The target is a GNAT family N-acetyltransferase from Thalassomonas: MLNIRQGSFEEAIAVKAGIPEMHGSETVKDLLARIGSSPYLLLVAEVDGELAGFKLGYETSGAEGTFYSWQGGVLPAYRSGGIAKKLLLAQESQVAELGYKRITVKSMNRYPHMMKMLLSNGYQISGYQEKTSPVDAKISFQKLLIPA

The starting binder is a 125-residue nanobody: QVQLVESGGGSVQAGGSLRLSCAASGQTSSRLIMGWFRQAPGKEREGVAALRRGGDYTYYADSVKGRFTVSLDNAKNTVYLQMNSLKPEDTALYYCAAGGLLNVRHITADQFQYWGQGTQVTVSA

Backbone model:
Amino acid sequence: MLNIRQGSFEEAIAVKAGIPEMHGSETVKDLLARIGSSPYLLLVAEVDGELAGFKLGYETSGAEGTFYSWQGGVLPAYRSGGIAKKLLLAQESQVAELGYKRITVKSMNRYPHMMKMLLSNGYQISGYQEKTSPVDAKISFQKLLIPA
Amino acid sequence: QVQLVESGGGSVQAGGSLRLSCAASGQTSSRLIMGWFRQAPGKEREGVAALRRGGDYTYYADSVKGRFTVSLDNAKNTVYLQMNSLKPEDTALYYCAAGGLLNVRHITADQFQYWGQGTQVTVSA
Repeated sequence: MLNIRQGSFEEAIAVKAGIPEMHGSETVKDLLARIGSSPYLLLVAEVDGELAGFKLGYETSGAEGTFYSWQGGVLPAYRSGGIAKKLLLAQESQVAELGYKRITVKSMNRYPHMMKMLLSNGYQISGYQEKTSPVDAKISFQKLLIPA
Repeated sequence: QVQLVESGGGSVQAGGSLRLSCAASGQTSSRLIMGWFRQAPGKEREGVAALRRGGDYTYYADSVKGRFTVSLDNAKNTVYLQMNSLKPEDTALYYCAAGGLLNVRHITADQFQYWGQGTQVTVSA
């Protein structure tokens, strides 16, 4: 059975280690350093008690009411079950309940499935940062939140 | 950057009281969790008490419930730990900590980004 709950940084790192497109060298210290003093939300998805995915974000510094969805992923064995969407919706619901007005996300042209999911779930493109190669271009998305 | 400075540690006889203070400076959010950990010699650092600055979250370890109270003075950006009915088992180095976990049930040290230097509390029989 699918269960979405608060996770630990170690659990997030363990899921990332099983996702080929994510580099697995980050430590708990690295994650905390990036988050800094910002409030954060870390969710994990379990299927029959086994880790299947995670979602991690934090409040945007200097932009109160804005939550940045920083990282997330689903292990290849658990894809096609809608877990990424369920994690996205759980993150949206929980931060909306805490008073956030907006979620922002960054993706890249190299991740077309993620971009399709964001657009299909009401995110809008809000920016484009050009890079030497188009696949590395960073694409910003945002969604206004409706209180739960 | 958040900087935390503890004070108020000392020695007291069993049954006595102490009040620890933790002055915070730097960037802080109303959603930040602030609290107290302690470490006795030869033991792991354990959570004692915590609160969310702007919210309704309060945490107490079972070993201190009813005896310790955590509180916040927003004007001074200072978190307090009032420790009453102290026992020799409360002897430890007490640390102030700050972290941003939004969905908190139980506190653990790895959830906290900022730490004070620690203040010693010694309770004699």

The site centers on a target strand carrying Y40 and L41, and the G36–P39 loop leading into it. Target F67, L98 and Y100 add hydrophobic surface, while R5–E10 offers mostly polar groups. The nanobody engages mainly through CDR3. Numbering is sequential along each chain rather than by an antibody scheme. Every structure and binding effect here is computed, not measured.

## R31I, L32Y and N103L

Binder R31 touches target P39, L98 and Y100 and forms a salt bridge with E59. Binder L32 grazes target S37, while N103 meets target L41 and Q94. When this mutant's binding is modelled, the result is a large loss. No reliable pose emerges, so the cause is unclear, and the start remains the working design.

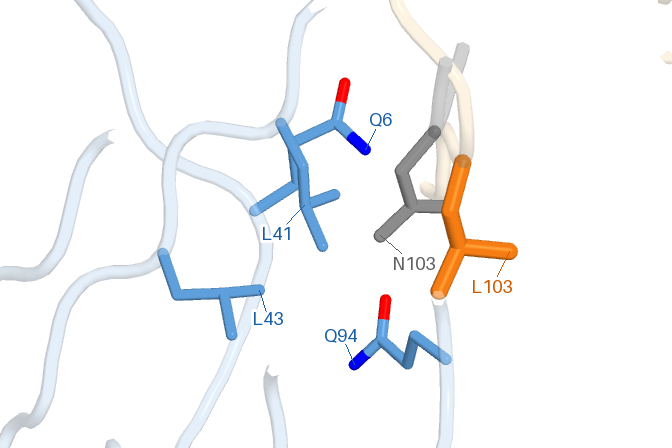
N103L near target Q6, L41 and Q94, with the old side chain gray, the new orange and the target blue. In every panel, a dashed line is a polar contact in that particular model; only those that persist from model to model count as bonds in the text.

## L102R

Binder L102 nestles among target P39, Y40, L41, F67, L98 and Y100. Under L102R, predicted binding is far worse. The pose is uncertain, but this hydrophobic patch probably cannot accommodate a charge.

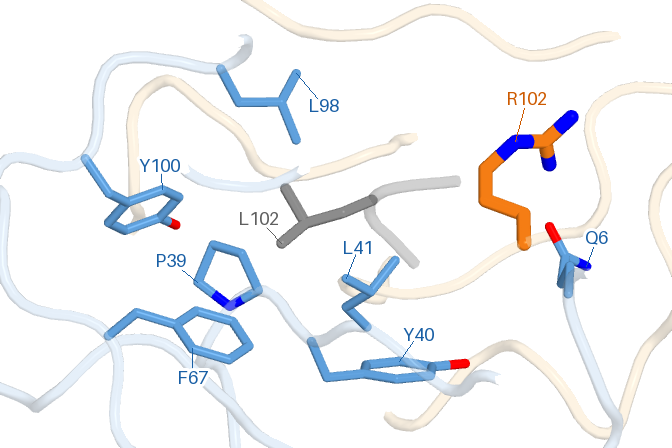
L102R laid onto the earlier pose, among target Y40, F67 and L98.

## G100N and H106R

Binder G100 hydrogen-bonds with target Y40, backbone to backbone, and H106 has no lasting contact. Should the binder carry both mutations, its affinity is expected to fall. Without a dependable pose, neither can be singled out.

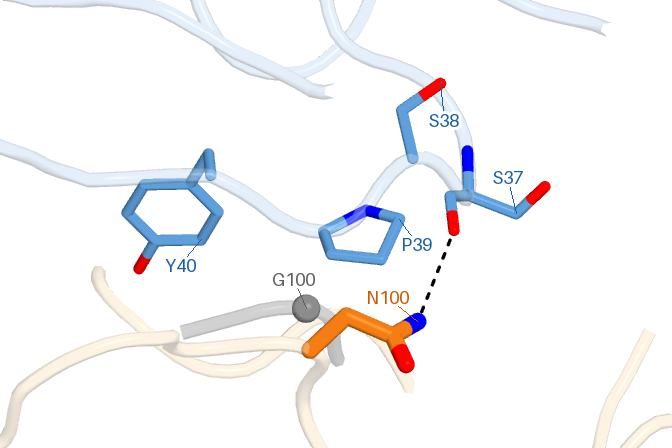
G100N beside target S37 through Y40.

## R31V and G100L

These mutations replace binder R31, partner of target E59, and the glycine against target Y40. Computed binding shows a large loss relative to the working design. No clear pose results, though leucine may be too bulky beside the target loop.

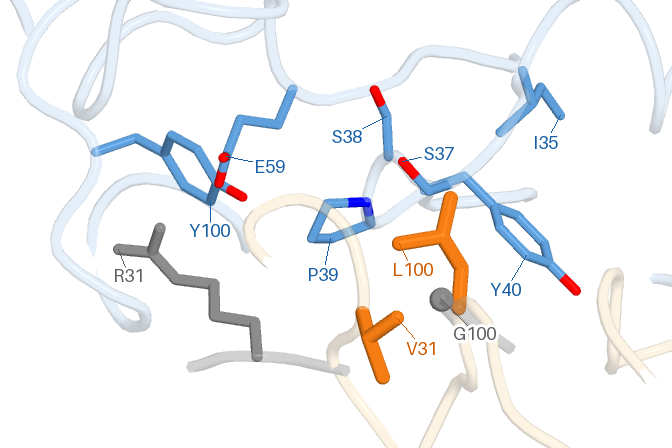
R31V and G100L laid onto the earlier pose, near target P39, Y40 and E59.

## Q27N, V104Y and D110N

Binder Q27 and V104 skim target S37 and Q6, respectively, and D110 sits near the like-charged target E10. Under these mutations, predicted binding is worse. N110 now hydrogen-bonds to target E10, and binder S30 to target E64. These apparently helpful contacts don't explain the loss.

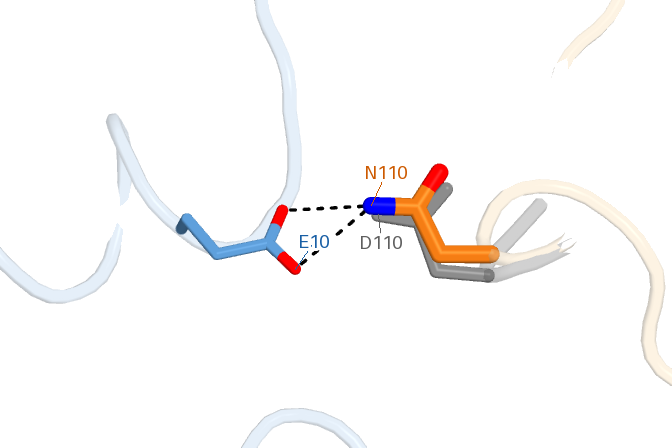
D110N beside target E10.

## G100N, N103L and R105E

In CDR3, G100 pairs with target Y40, N103 meets target L41 and Q94, and R105 brushes target Q6. With all three mutations, affinity is predicted to rise, and this becomes the working design.

N100 adds a hydrogen bond to the target's S37 backbone. L103 lies against target L41, and both it and E105 hydrogen-bond to target Q6. Binder D110 gains bonds to the target's F9 and E10 backbone, while R31 loses its salt bridge. A closer-fitting CDR3 plausibly explains the gain. G100N and N103L each appeared in a losing mutant, so their company seems to matter.

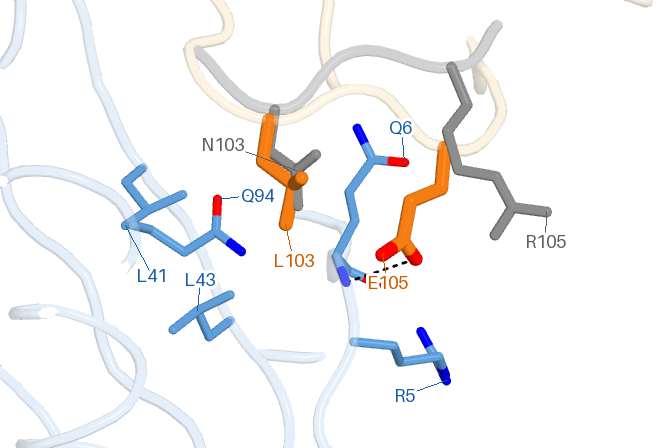
N103L and R105E near target R5, Q6 and L41.

## R31W, L103F and E105I

Binder R31 now touches target P39 and L98, while L103 and E105 hold target Q6. Modelling this mutant's binding gives a large loss. There is no trustworthy pose, but the new aromatic rings may crowd the interface.

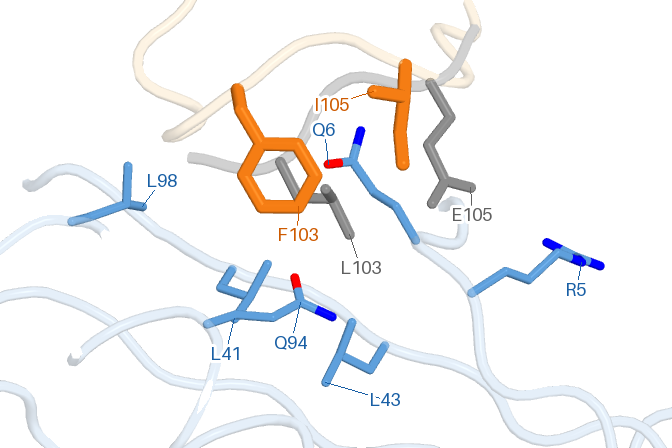
L103F and E105I near target Q6, L41 and Q94.

## L32K

Binder L32, in CDR1, has no persistent contact here. Under L32K, computed binding is worse. The lysine only grazes target S37. Binder R31 gains salt bridges to target E59 and E64, but binder H106 and D110 lose hydrogen bonds, which suggests a poor trade for CDR3.

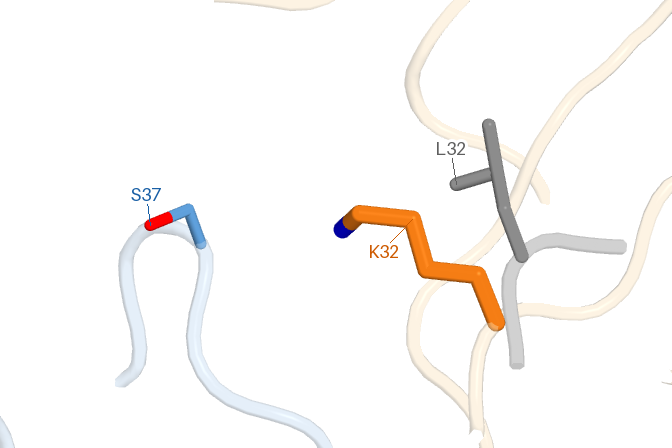
L32K beside target S37.

## R31I

Binder R31 rests on target P39 and hydrogen-bonds to the backbone of target L98. Should the binder carry R31I alone, its predicted affinity rises sharply, making this the working design.

I31 itself makes no stable contact. Instead, binder L32 settles onto target P39 and N100 bonds to the target's S38 backbone, although some contacts with target Q6 and L41 disappear. Removing the long arginine may let its neighbors seat better.

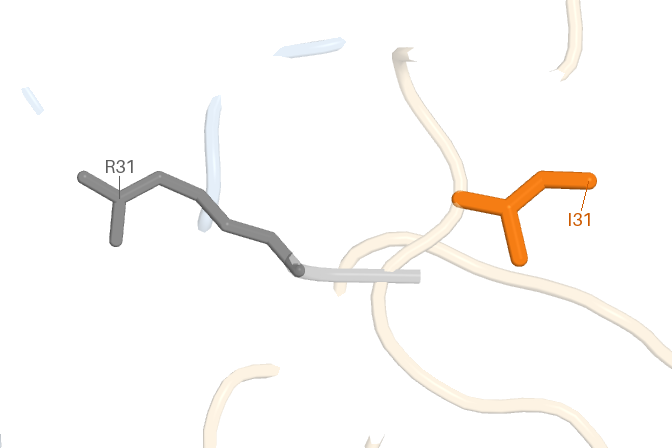
R31I, with the old binder laid onto the new pose.

## L32F

Binder L32 now leans on target P39. Binding modelled for L32F shows a loss against the working design. Phenylalanine also touches P39, so the contacts offer no clear cause. Still, every replacement tried here, including tyrosine in the first mutant, accompanies a loss.

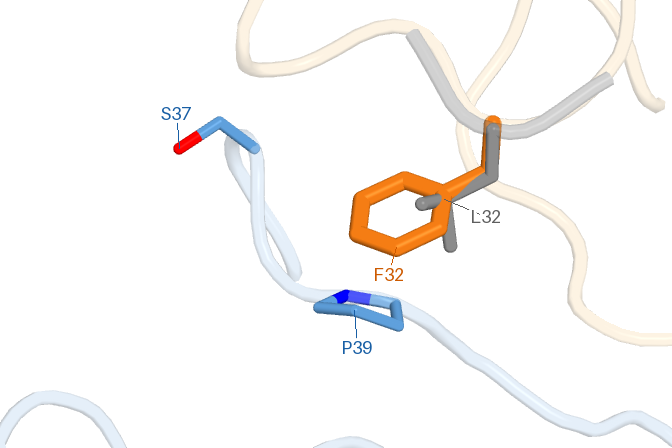
L32F beside target S37 and P39.

## Y57S and L103I

Binder Y57, in CDR2, hardly reaches target E97, while L103 sits against target Q6, L41 and Q94. Under this pair, predicted binding is better, and both join the working design.

S57 makes no regular contact. I103 keeps target Q6 and L41 but leaves Q94, and binder Q111 now touches Q6 too. Isoleucine's shape may fit better, or shedding the tyrosine may help.

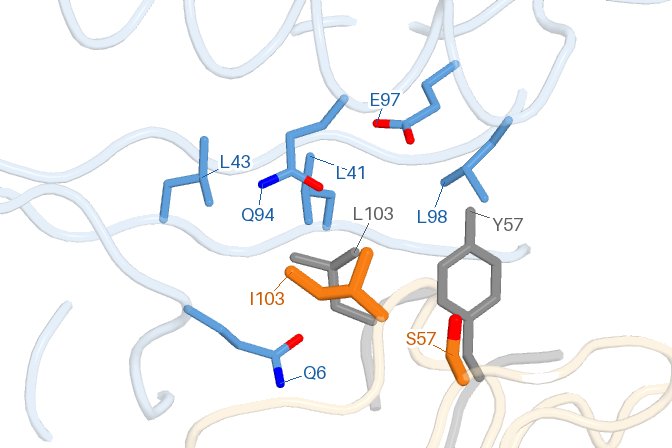
L103I and Y57S with target Q6, L41, Q94 and E97.

## T108V

Binder T108 rests against target S8. With T108V, affinity is expected to hold about steady, and the working design keeps threonine. The similarly shaped valine makes the same contact, suggesting the hydroxyl matters little.

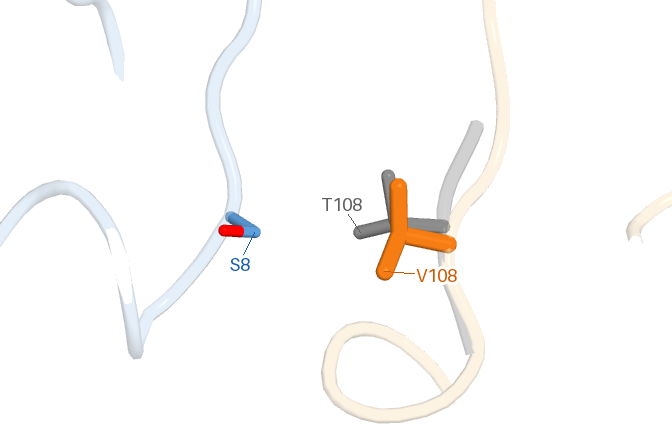
T108V beside target S8.

## N100G, L102I and I103N

Binder N100 grips the target's G36–S38 loop, L102 fills the hydrophobic patch, and I103 covers target Q6 and L41. The computed result is a large loss of binding, with no convincing pose. Reverting positions 100 and 103 while reshaping 102 probably disturbs the interface core, though the effects cannot be separated.

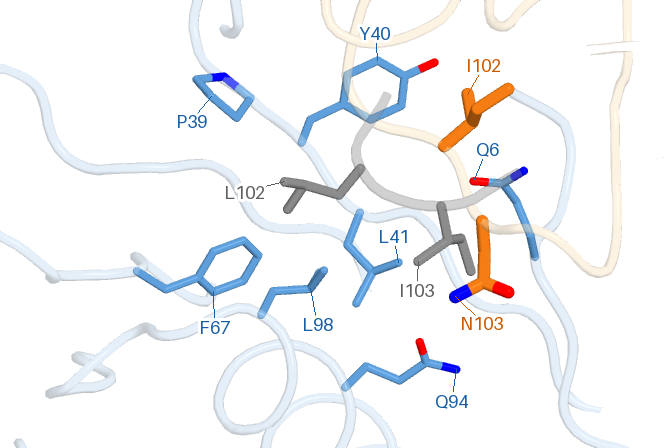
I103N and L102I laid onto the earlier pose, near target Q6, L41 and F67.

## E105Q and D110M

Binder E105 hydrogen-bonds to target Q6, and D110 to the backbone of target F9 and E10. Under these mutations, predicted binding is far worse.

Q105 still bonds to target Q6, but M110 merely touches target E10, and binder T108 leaves target S8. Aspartate probably caps the start of the target helix by accepting bonds from backbone NH groups, a job methionine does poorly.

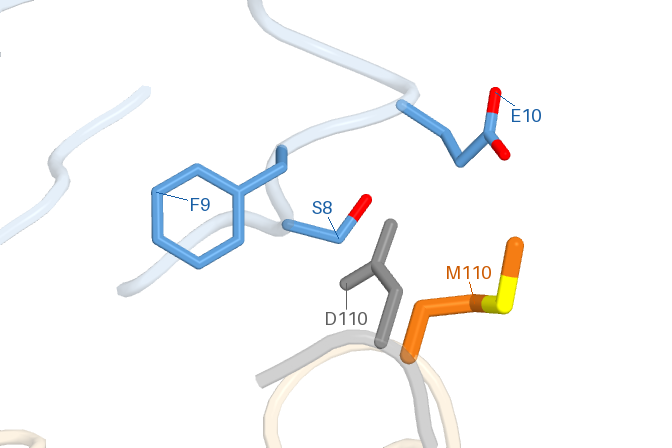
D110M near target S8, F9 and E10.

## R52L, N100S and L101S

Binder R52 skims target L98, N100 bonds to the target's G36 and S38 backbone, and L101 lies on target Y40. Should the binder carry all three mutations, its modelled affinity falls.

L52 has no lasting contact, and S101 keeps target Y40 while bonding to Q6. The shorter S100 loses the G36 bond and asparagine's close packing, a plausible source of the decline.

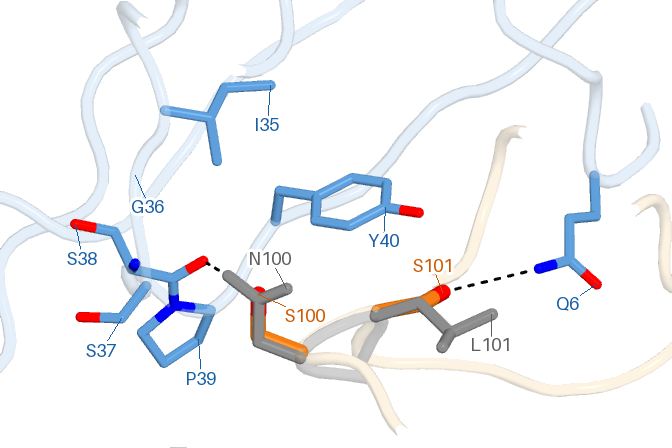
N100S and L101S near target Q6, G36, S38 and Y40.

## I103L, D110E and Q111E

Binder I103 touches target Q6 and L41, D110 holds the target's F9–E10 backbone, and Q111 bonds to target G7 and Y40. Predicted binding shows a large loss relative to the working design.

All three positions lose their earlier hydrogen bonds, though E111 finds one to target Q6. E110 stays near target E10's negative charge, and its extra length may spoil the helix cap.

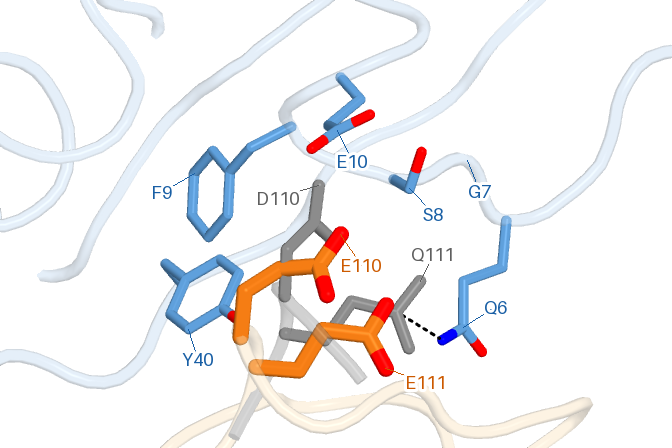
D110E and Q111E near target Q6 through E10 and Y40.

## What this target wants

The best design carries R31I, Y57S, G100N, N103I and R105E, and is predicted to bind far better than the start, with a confidently modelled interface: QVQLVESGGGSVQAGGSLRLSCAASGQTSSILIMGWFRQAPGKEREGVAALRRGGDSTYYADSVKGRFTVSLDNAKNTVYLQMNSLKPEDTALYYCAAGNLLIVEHITADQFQYWGQGTQVTVSA

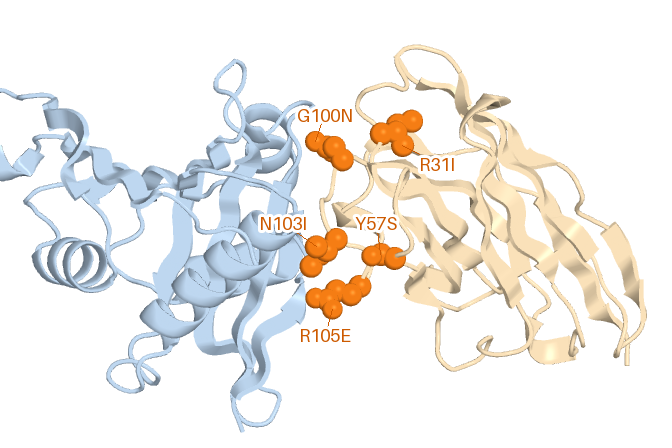
The final complex, with the target pale blue, the binder pale orange and side chains changed from the start as orange spheres.

The predictions favor a CDR3 that pairs its backbone with target Y40 through positions 100 and 102. They favor asparagine at 100 for the target loop, leucine at 102 for the hydrophobic patch, and isoleucine at 103 against target Q6 and L41. Aspartate at 110 appears to suit the target's F9–E10 backbone despite the nearby like charge, with binder L101, E105 and Q111 in support. Apart from L102, these preferences are inferred from combined mutations.

In CDR1, the predictions favor isoleucine over arginine at 31 and leucine at 32 against target P39. They argue against a positive charge at binder position 102, lysine or aromatics at 32, and longer side chains at 110.